Nanobody substitutions against a Phytoactinopolyspora polyketide cyclase

A loop glycine stands out in a site otherwise built from strands on the target, a polyketide cyclase from Phytoactinopolyspora. Along those strands, small nonpolar side chains mingle with arginines and acidic residues. The binder is a nanobody, and each mutant is compared with the baseline, the best design up to that point. Every structure here, like every gain, loss or lack of change, is estimated by computation and not measured.

Target sequence: MRSRAFRLRTRWLIDDERQRCWEFLTAPGQRWRDWWPRLQEIHVDRADDLVGSEARCVWRSPIGYRVRTDLKLVDVVAEKRVELSVRGDVTGGAVVEFAAGSSGGTLIDVALELTPAARWMRLTTPVLRPLFMFGHRVVMRGGERGMNAVLVGRRAVD

Starting nanobody sequence: EVQLQASGGGLVQAGGSLRLSCAASGSRILRISWAWYRQSPGKERELVAKSRFGNTDYADSVKGRFTISNDAAKNTVDLQMNSLKPEDTAVYYCNAGVWNLWVPDPDPDDVWGQGTQVTVSS

Predicted complex (target, then binder):
Amino acid sequence: MRSRAFRLRTRWLIDDERQRCWEFLTAPGQRWRDWWPRLQEIHVDRADDLVGSEARCVWRSPIGYRVRTDLKLVDVVAEKRVELSVRGDVTGGAVVEFAAGSSGGTLIDVALELTPAARWMRLTTPVLRPLFMFGHRVVMRGGERGMNAVLVGRRAVD
Amino acid sequence: EVQLQASGGGLVQAGGSLRLSCAASGSRILRISWAWYRQSPGKERELVAKSRFGNTDYADSVKGRFTISNDAAKNTVDLQMNSLKPEDTAVYYCNAGVWNLWVPDPDPDDVWGQGTQVTVSS
């Protein structure tokens, strides 16, 4: 039986300007683990013009399982859109879009289409699909909250 | 809503080249793929090339001769067709796979452009 793809949408509301959000997420030497709680490991190989940049990540779910993802930037429109390919325990891709929100904030929409690739995931997904979807939601909420906390904190000190 | 506009078709001698282009317009869409299809007289529409998340796939009959590429800044996709043969004569259609951000758990929709005629003379 083939594993059905996960088609997941997340919207972050970030309390800062779109340009600053972009600069934060694309900053050279960004310390991702300082603010993204479920990101256990990350190794970034940044390309000069961003396209072709890679990140090898290990994500820790709220119940303890780990998901390895190898991300590659395949297309970039500055301050507007990023497209990623994903390999590892899951395969597929992601699109990230940035838009101005009301009241001067930023909307960051993340759409993922991911298929289980690791044997343990493929074999368990028919039963554990809701758990995997819940874990994803927790990871993404942590990122939203962490990014907000950093950006708001910088403005409060300044 | 999304609209696709294709251009670049025409008449070319065998062995020649053409470049097709397709531009998407409209707001607030999440495009996840581009594709080119073609339809010869009396035949069903067939996939020629597809691009999705940085992966490309080609029909066997065009591998090595055709190249799909996109420009995310211009929101366009191109099909470079080299070493054209009379059998490549067809109406070519661009296609975009899109998600509607306002629908929970979306299935991708296909959006089609109008066809552009390519004719390869012997």
């Amino acid at each position: 039986m083939r594993s059905r793809a996960f088609r997941l949408r997340t919207r972050w509301l970030i309390d800062d300007e779109r340009q600053r959000c972009w600069e934060f997420l694309t900053a050279p030497g960004q310390r991702w683990r300082d603010w993204w709680p479920r990101l256990q490991e990350i190794h970034v190989d940044r390309a000069d013009d961003l396209v072709g940049s890679e990140a090898r990540c290990v994500w820790r779910s709220p119940i303890g399982y780990r998901v390895r993802t190898d991300l590659k930037l395949v297309d970039v429109v500055a301050e507007k859109r990023v497209e990623l390919s994903v390999r590892g325990d899951v395969t597929g891709g992601a699109v990230v879009e940035f838009a101005a929100g009301s009241s001067g904030g930023t909307l960051i929409d993340v759409a993922l289409e991911l298929t289980p690739a690791a044997r343990w995931m493929r074999l368990t997904t028919p039963v554990l699909r809701p758990l995997f979807m819940f874990g994803h939601r927790v990871v993404m909420r942590g990122g939203e909250r962490g990014m907000n906390a950093v950006l708001v904190g910088r403005r409060a000190v300044d | 809503e999304v609209q696709l506009q294709a251009s670049g078709g025409g008449l070319v001698q065998a062995g020649g080249s053409l470049r097709l282009s397709c531009a998407a317009s409209g707001s607030r869409i999440l495009r996840i793929s581009w594709a080119w299809y073609r339809q010869s007289p009396g035949k069903e529409r067939e996939l020629v090339a597809k691009s999705r998340f940085g992966n490309t796939d080609y029909a066997d009959s065009v591998k090595g001769r055709f190249t799909i590429s996109n420009d995310a800044a211009k929101n366009t996709v191109d099909l470079q067709m080299n070493s054209l043969k009379p059998e490549d004569t067809a109406v070519y259609y661009c296609n975009a796979g899109v998600w509607n951000l306002w629908v929970p758990d979306p299935d991708p929709d296909d959006v089609w452009g109008q066809g552009t005629q390519v004719t390869v003379s012997s």

Numbering runs sequentially along each chain and follows no antibody scheme. All substitutions are in the nanobody, whose starting sequence cannot be placed on the target with confidence.

Leu30Tyr is predicted to be damaging. It replaces an aliphatic side chain in CDR1 with a larger aromatic one bearing a hydroxyl. Neither version has a reliable pose, so contacts cannot explain the loss, and the starting design remains the baseline.

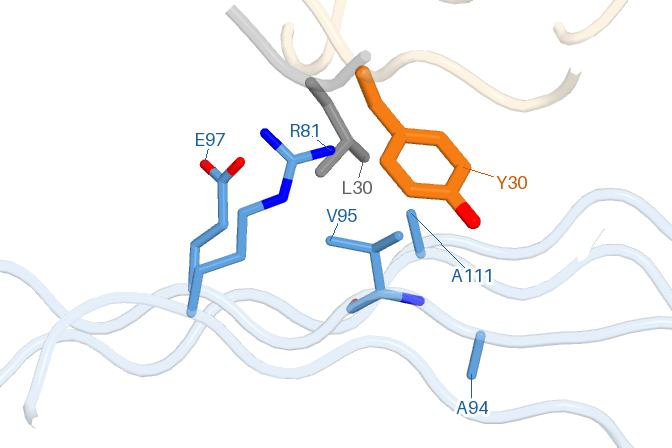
Leu30Tyr, with the old side chain in gray, the new one in orange, and target residues Arg81, Ala94, Val95, Glu97 and Ala111 in blue. In every panel, a dashed line is a polar contact in that particular model; some don't hold up in repeat predictions, and the text doesn't count them.

The calculation disfavors Arg31Thr + Arg52Pro + Gly97Gln. This mutant removes a positive charge from each of CDR1 and CDR2, restricts the CDR2 backbone with proline, and adds a side chain at the base of CDR3. Its placement stays uncertain, and no single substitution can be blamed.

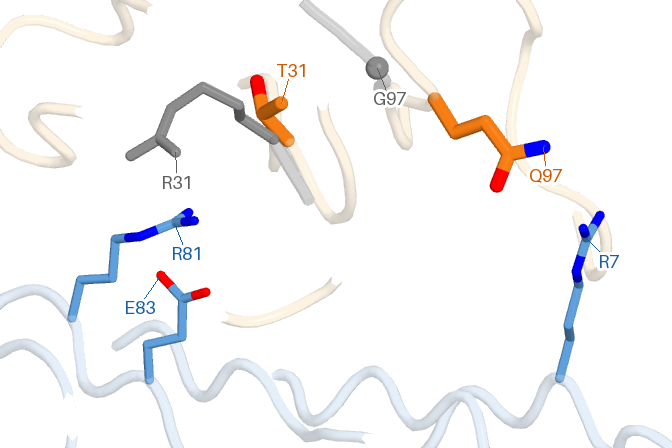
Arg31Thr and Gly97Gln, shown with target Arg7, Arg81 and Glu83.

Leu101Phe is predicted to be tolerated. The CDR3 position stays hydrophobic while becoming aromatic, and the nanobody still has no well-defined position on the target. With no clear gain, the baseline keeps its leucine.

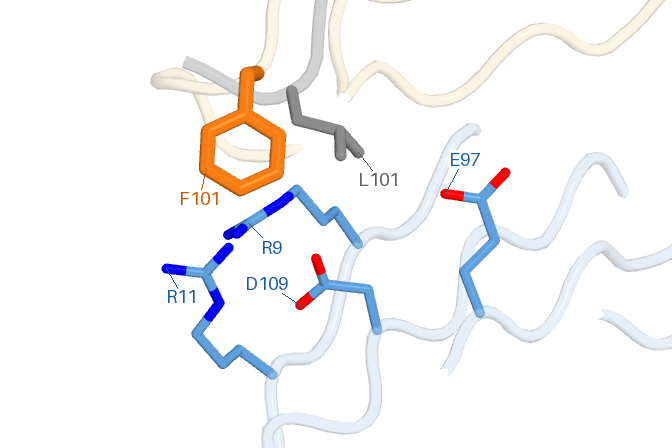
Leu101Phe, shown with target Arg9, Arg11, Glu97 and Asp109.

Leu30Lys + Gly54Ala + Pro108Ile is predicted to diminish binding. CDR1 trades a hydrophobic residue for a charged one, CDR2 loses a flexible glycine, and CDR3 loses a rigid proline. There is no dependable model of the complex to say which matters.

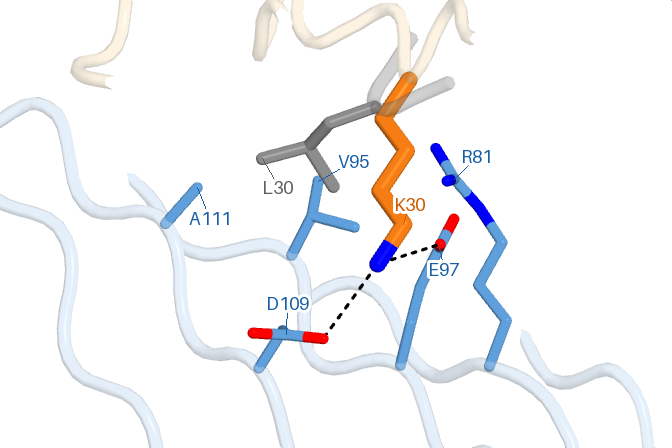
Leu30Lys, with target Arg81, Val95, Glu97, Asp109 and Ala111.

For Gly54Glu + Trp102Pro + Pro108Tyr, the predicted effect is damaging. An acid enters CDR2, while CDR3 gains a proline at one position and loses one at another. That could reshape the loop, but the pose remains unresolved.

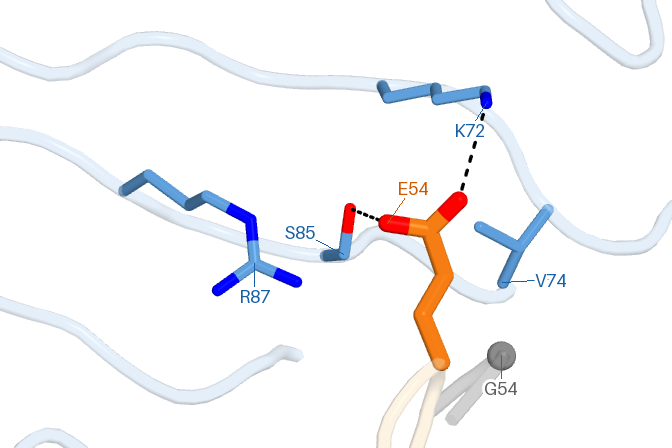
Gly54Glu, with target Lys72, Val74, Ser85 and Arg87.

Leu30Pro + Ile32Val + Leu101Asp is disfavored by the calculation. All three substitutions reduce the hydrophobic bulk of CDR1 or CDR3, which may leave less surface to bury, though no trustworthy contacts are available to support this.

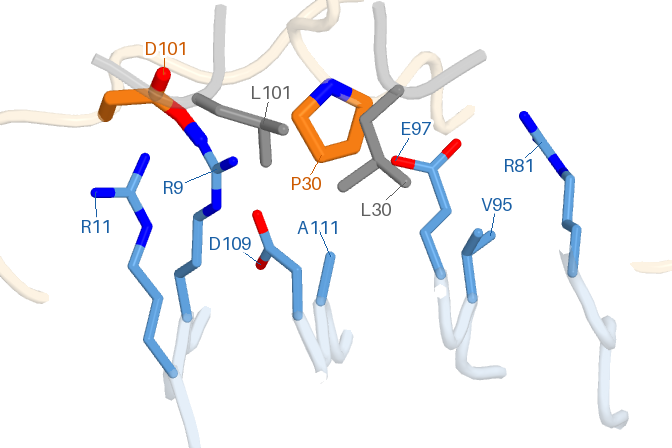
Leu30Pro and Leu101Asp, with target residues including Arg9, Arg11, Val95 and Asp109.

Ile32Leu + Phe53Asn is expected to diminish binding. The first substitution moves a side-chain branch in CDR1, and the second replaces an aromatic ring in CDR2 with a small amide. With placement again uncertain, the cause is unknown, and the starting design is still the baseline.

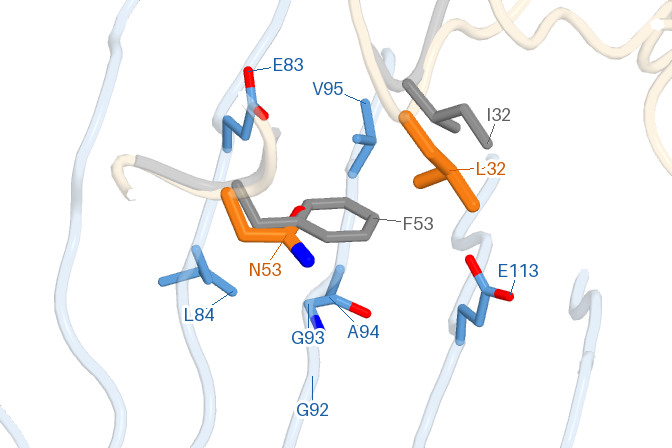
Phe53Asn and Ile32Leu, with target residues including Glu83, Gly92, Gly93, Val95 and Glu113.

Arg52Lys + Trp102Arg is predicted to boost binding greatly. The nanobody now adopts a confident pose, in which its Lys52 in CDR2 forms a salt bridge with target Glu113. Arg102 in CDR3 makes no lasting contact with the target, so any contribution from it is probably indirect, perhaps through the way the loop lies without its bulky tryptophan. The salt bridge is a good chemical match, but the two substitutions arrive together and neither can take the credit alone. Both enter the baseline.

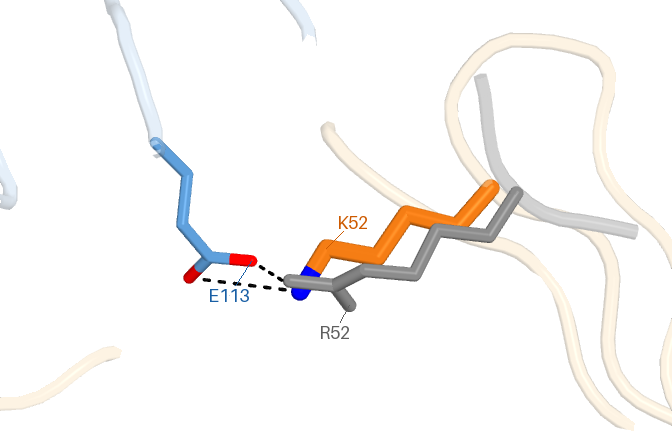
Arg52Lys, shown with target Glu113.

Lys52Arg + Gly97Glu is strongly disfavored by the calculation. The restored arginine pairs with target Glu113 as the lysine does, and binder position 97 has no persistent target contact as either glycine or glutamate, so the contacts do not account for the drop. A charged side chain may fit poorly at the base of CDR3, or arginine may suit the pose less well despite its salt bridge. The baseline keeps Lys52 and Gly97.

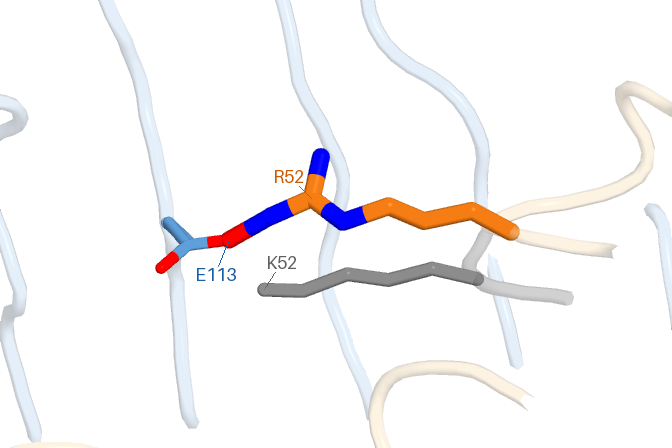
Lys52Arg, shown with target Glu113.

Phe53Gly + Asp107Glu is predicted to be severely damaging. In the baseline, binder Phe53 lies against target Glu83, Gly92, Gly93, Ala94 and Glu113, and makes a backbone hydrogen bond to Glu83. Adjacent glycines and an alanine leave the target's main chain open for a flat ring to cover, which a glycine in the binder cannot do. Binder Asp107 only grazes target Arg7, and glutamate preserves its charge. The mutant loses the defined pose altogether, and removal of the ring is the likelier cause, although it is not tested alone.

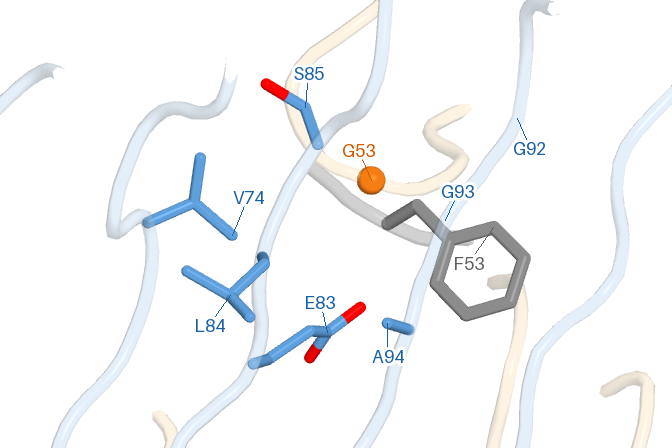
Phe53Gly, with target residues including Glu83, Gly92, Gly93 and Ala94.

With Leu30Asn + Leu101Arg, predicted binding diminishes. Binder Leu30 rests against target Glu97 and Asp109, whereas the polar asparagine holds no stable contact. Binder Leu101 meets Asp109 and makes a backbone hydrogen bond to target Arg9. Arginine in its place gains a salt bridge with Asp109 and lies along Arg9, but loses that hydrogen bond and brings its positive charge close to target Arg9 and Arg11.

Elsewhere, binder Asp105 gains a salt bridge with target Arg129, and binder Asn100 loses its backbone hydrogen bond to Arg9. Repulsion, together with the lost packing and hydrogen bonds, seems to outweigh the new ion pairs. Both leucines stay.

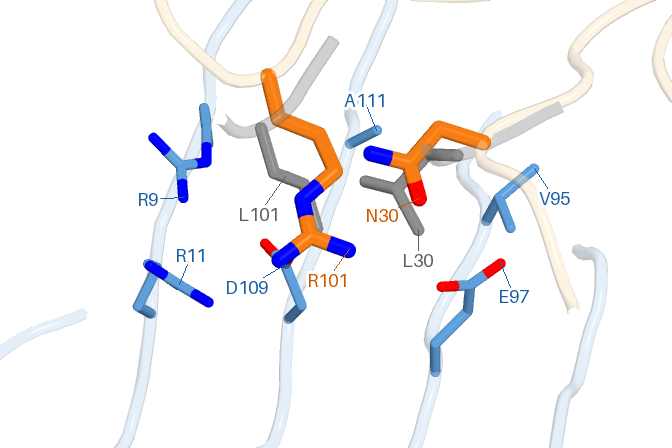
Leu101Arg and Leu30Asn, with target residues including Arg9, Arg11, Glu97 and Asp109.

The calculation heavily disfavors Phe53Trp + Gly54Asp + Asp107Glu. The nanobody can no longer be placed reliably. Tryptophan may be too large for the spot that binder Phe53 occupies over target Gly92, Gly93 and Ala94. Binder Gly54 lightly brushes target Val74 and Glu83, so an aspartate there could crowd the surface or repel the glutamate. Asp107Glu looks mild, but it occurs in both mutants that lose the established pose and cannot be cleared. None of these substitutions is kept.

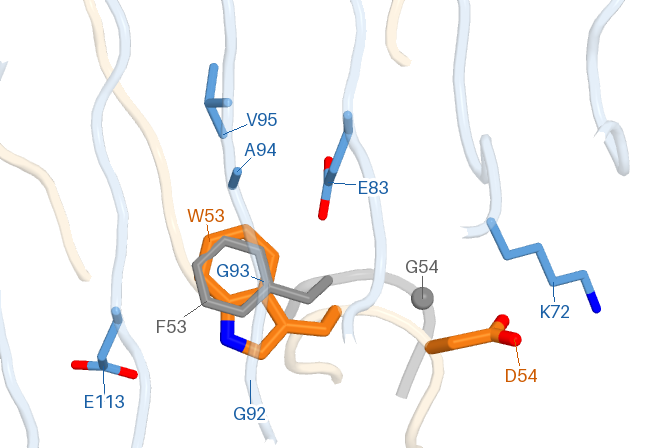
Phe53Trp and Gly54Asp, with target residues including Lys72, Glu83, Gly92, Gly93 and Glu113.

Pro106Gly is predicted to be advantageous. The CDR3 proline has no consistent contact with the target, and the glycine only just reaches target Arg7. Meanwhile, binder Leu101 loses its backbone hydrogen bond to target Arg9, and binder Pro108 stops packing against Arg7. These contacts do not explain the gain, though a freer backbone may let the loop settle with less strain. Gly106 joins the baseline.

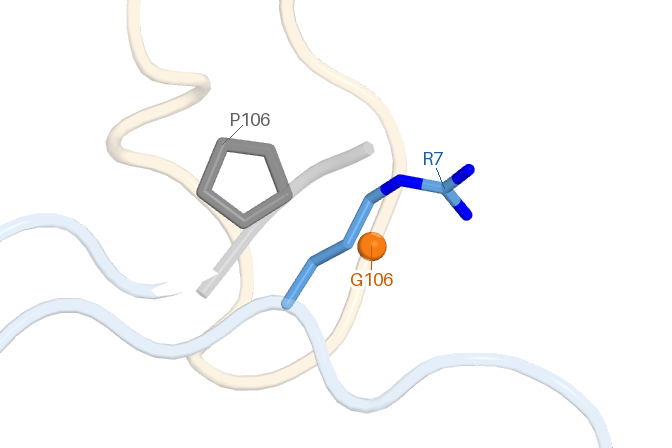
Pro106Gly with target Arg7, the old binder laid onto the new pose.

Asn100Tyr + Val103Thr + Asp107Arg is favored by the calculation. Neither Asn100 nor Val103 of the baseline engages the target steadily. In the mutant, Tyr100 makes glancing contact with target Arg9, and Thr103 forms a backbone hydrogen bond to it. Binder Asp107, which in the current baseline forms a salt bridge with target Arg7, gives way to an arginine with no settled contact, while binder Pro108 returns to lie against Arg7.

The loop appears to exchange an ion pair for hydrogen bonding and packing. That is plausible, since exposed salt bridges compete with water and often contribute little. The individual effects are not separated, and all three substitutions are carried forward.

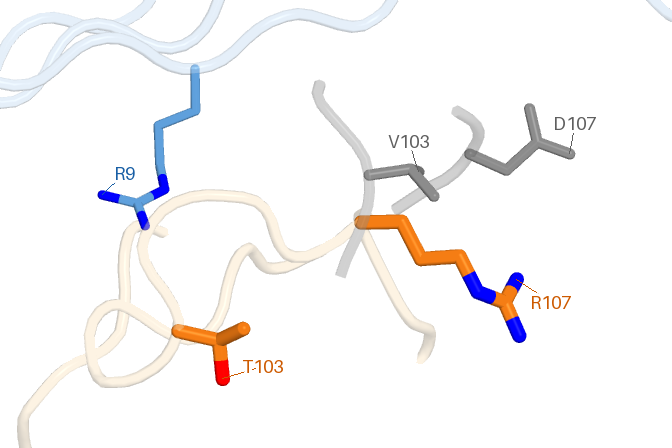
Val103Thr and Asp107Arg with target Arg9, the old binder laid onto the new pose.

Pro104Ala leaves predicted binding about the same. The proline barely reaches target Arg9, whereas alanine makes a backbone hydrogen bond to it. Over in CDR2, binder Phe53 loses its packing against target Glu83, and the two effects may cancel. The baseline retains Pro104.

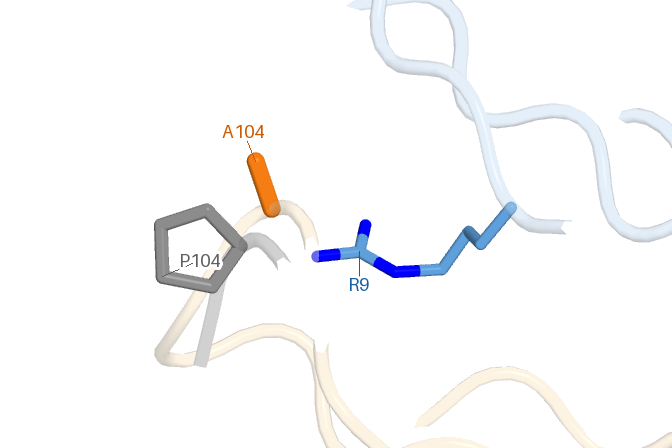
Pro104Ala, shown with target Arg9.

The best design overall carries Arg52Lys + Asn100Tyr + Trp102Arg + Val103Thr + Pro106Gly + Asp107Arg. It is predicted to bind far better than the starting nanobody, and its interface is modelled with confidence.

Final nanobody sequence: EVQLQASGGGLVQAGGSLRLSCAASGSRILRISWAWYRQSPGKERELVAKSKFGNTDYADSVKGRFTISNDAAKNTVDLQMNSLKPEDTAVYYCNAGVWYLRTPDGRPDDVWGQGTQVTVSS

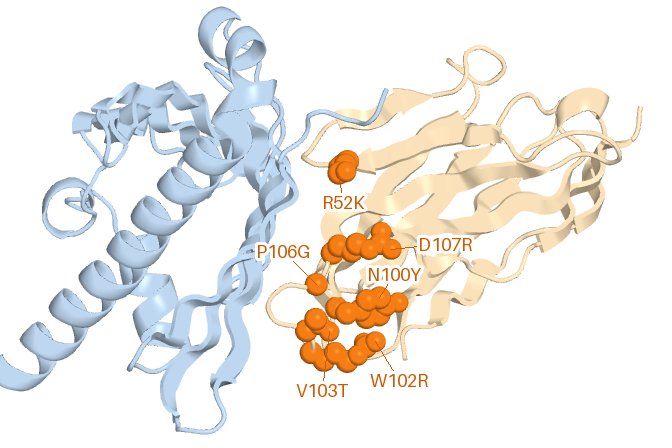
The whole final complex, with the target in pale blue, the binder in pale orange, and side chains that differ from the start as orange spheres.

Against this target, the predictions favor nonpolar side chains laid across the strands, supported by backbone hydrogen bonds and a well-placed charge. In CDR2, that means a positive residue at 52, lysine in the best design, to meet target Glu113, and phenylalanine at 53 over target Gly92, Gly93 and Ala94. In CDR1, it means aliphatic side chains: Leu30 covers target Val95, Glu97, Asp109 and Ala111, and Ile32 also leans on Val95. Binder Arg31 makes a backbone hydrogen bond to target Arg81 despite their like charges, and framework Ala73 sits against target Val77.

In CDR3, the favored design spreads Trp99 over target Arg7, Leu8, Arg9 and Ala111, although no alternative is tested there. Position 101 is hydrophobic, with leucine against target Arg9 and Asp109. Binder Thr103 supplies a backbone hydrogen bond to Arg9, Pro108 rests on Arg7, and glycine is preferred to proline at 106.

The predictions disfavor mutants that shrink or enlarge binder Phe53, replace Leu30, put a charge at 101, or add side chains at Gly54 or Gly97, though most of this evidence comes from combined substitutions. They also argue against adding a salt bridge at the cost of packing, especially when the new positive charge lands beside target Arg9 and Arg11.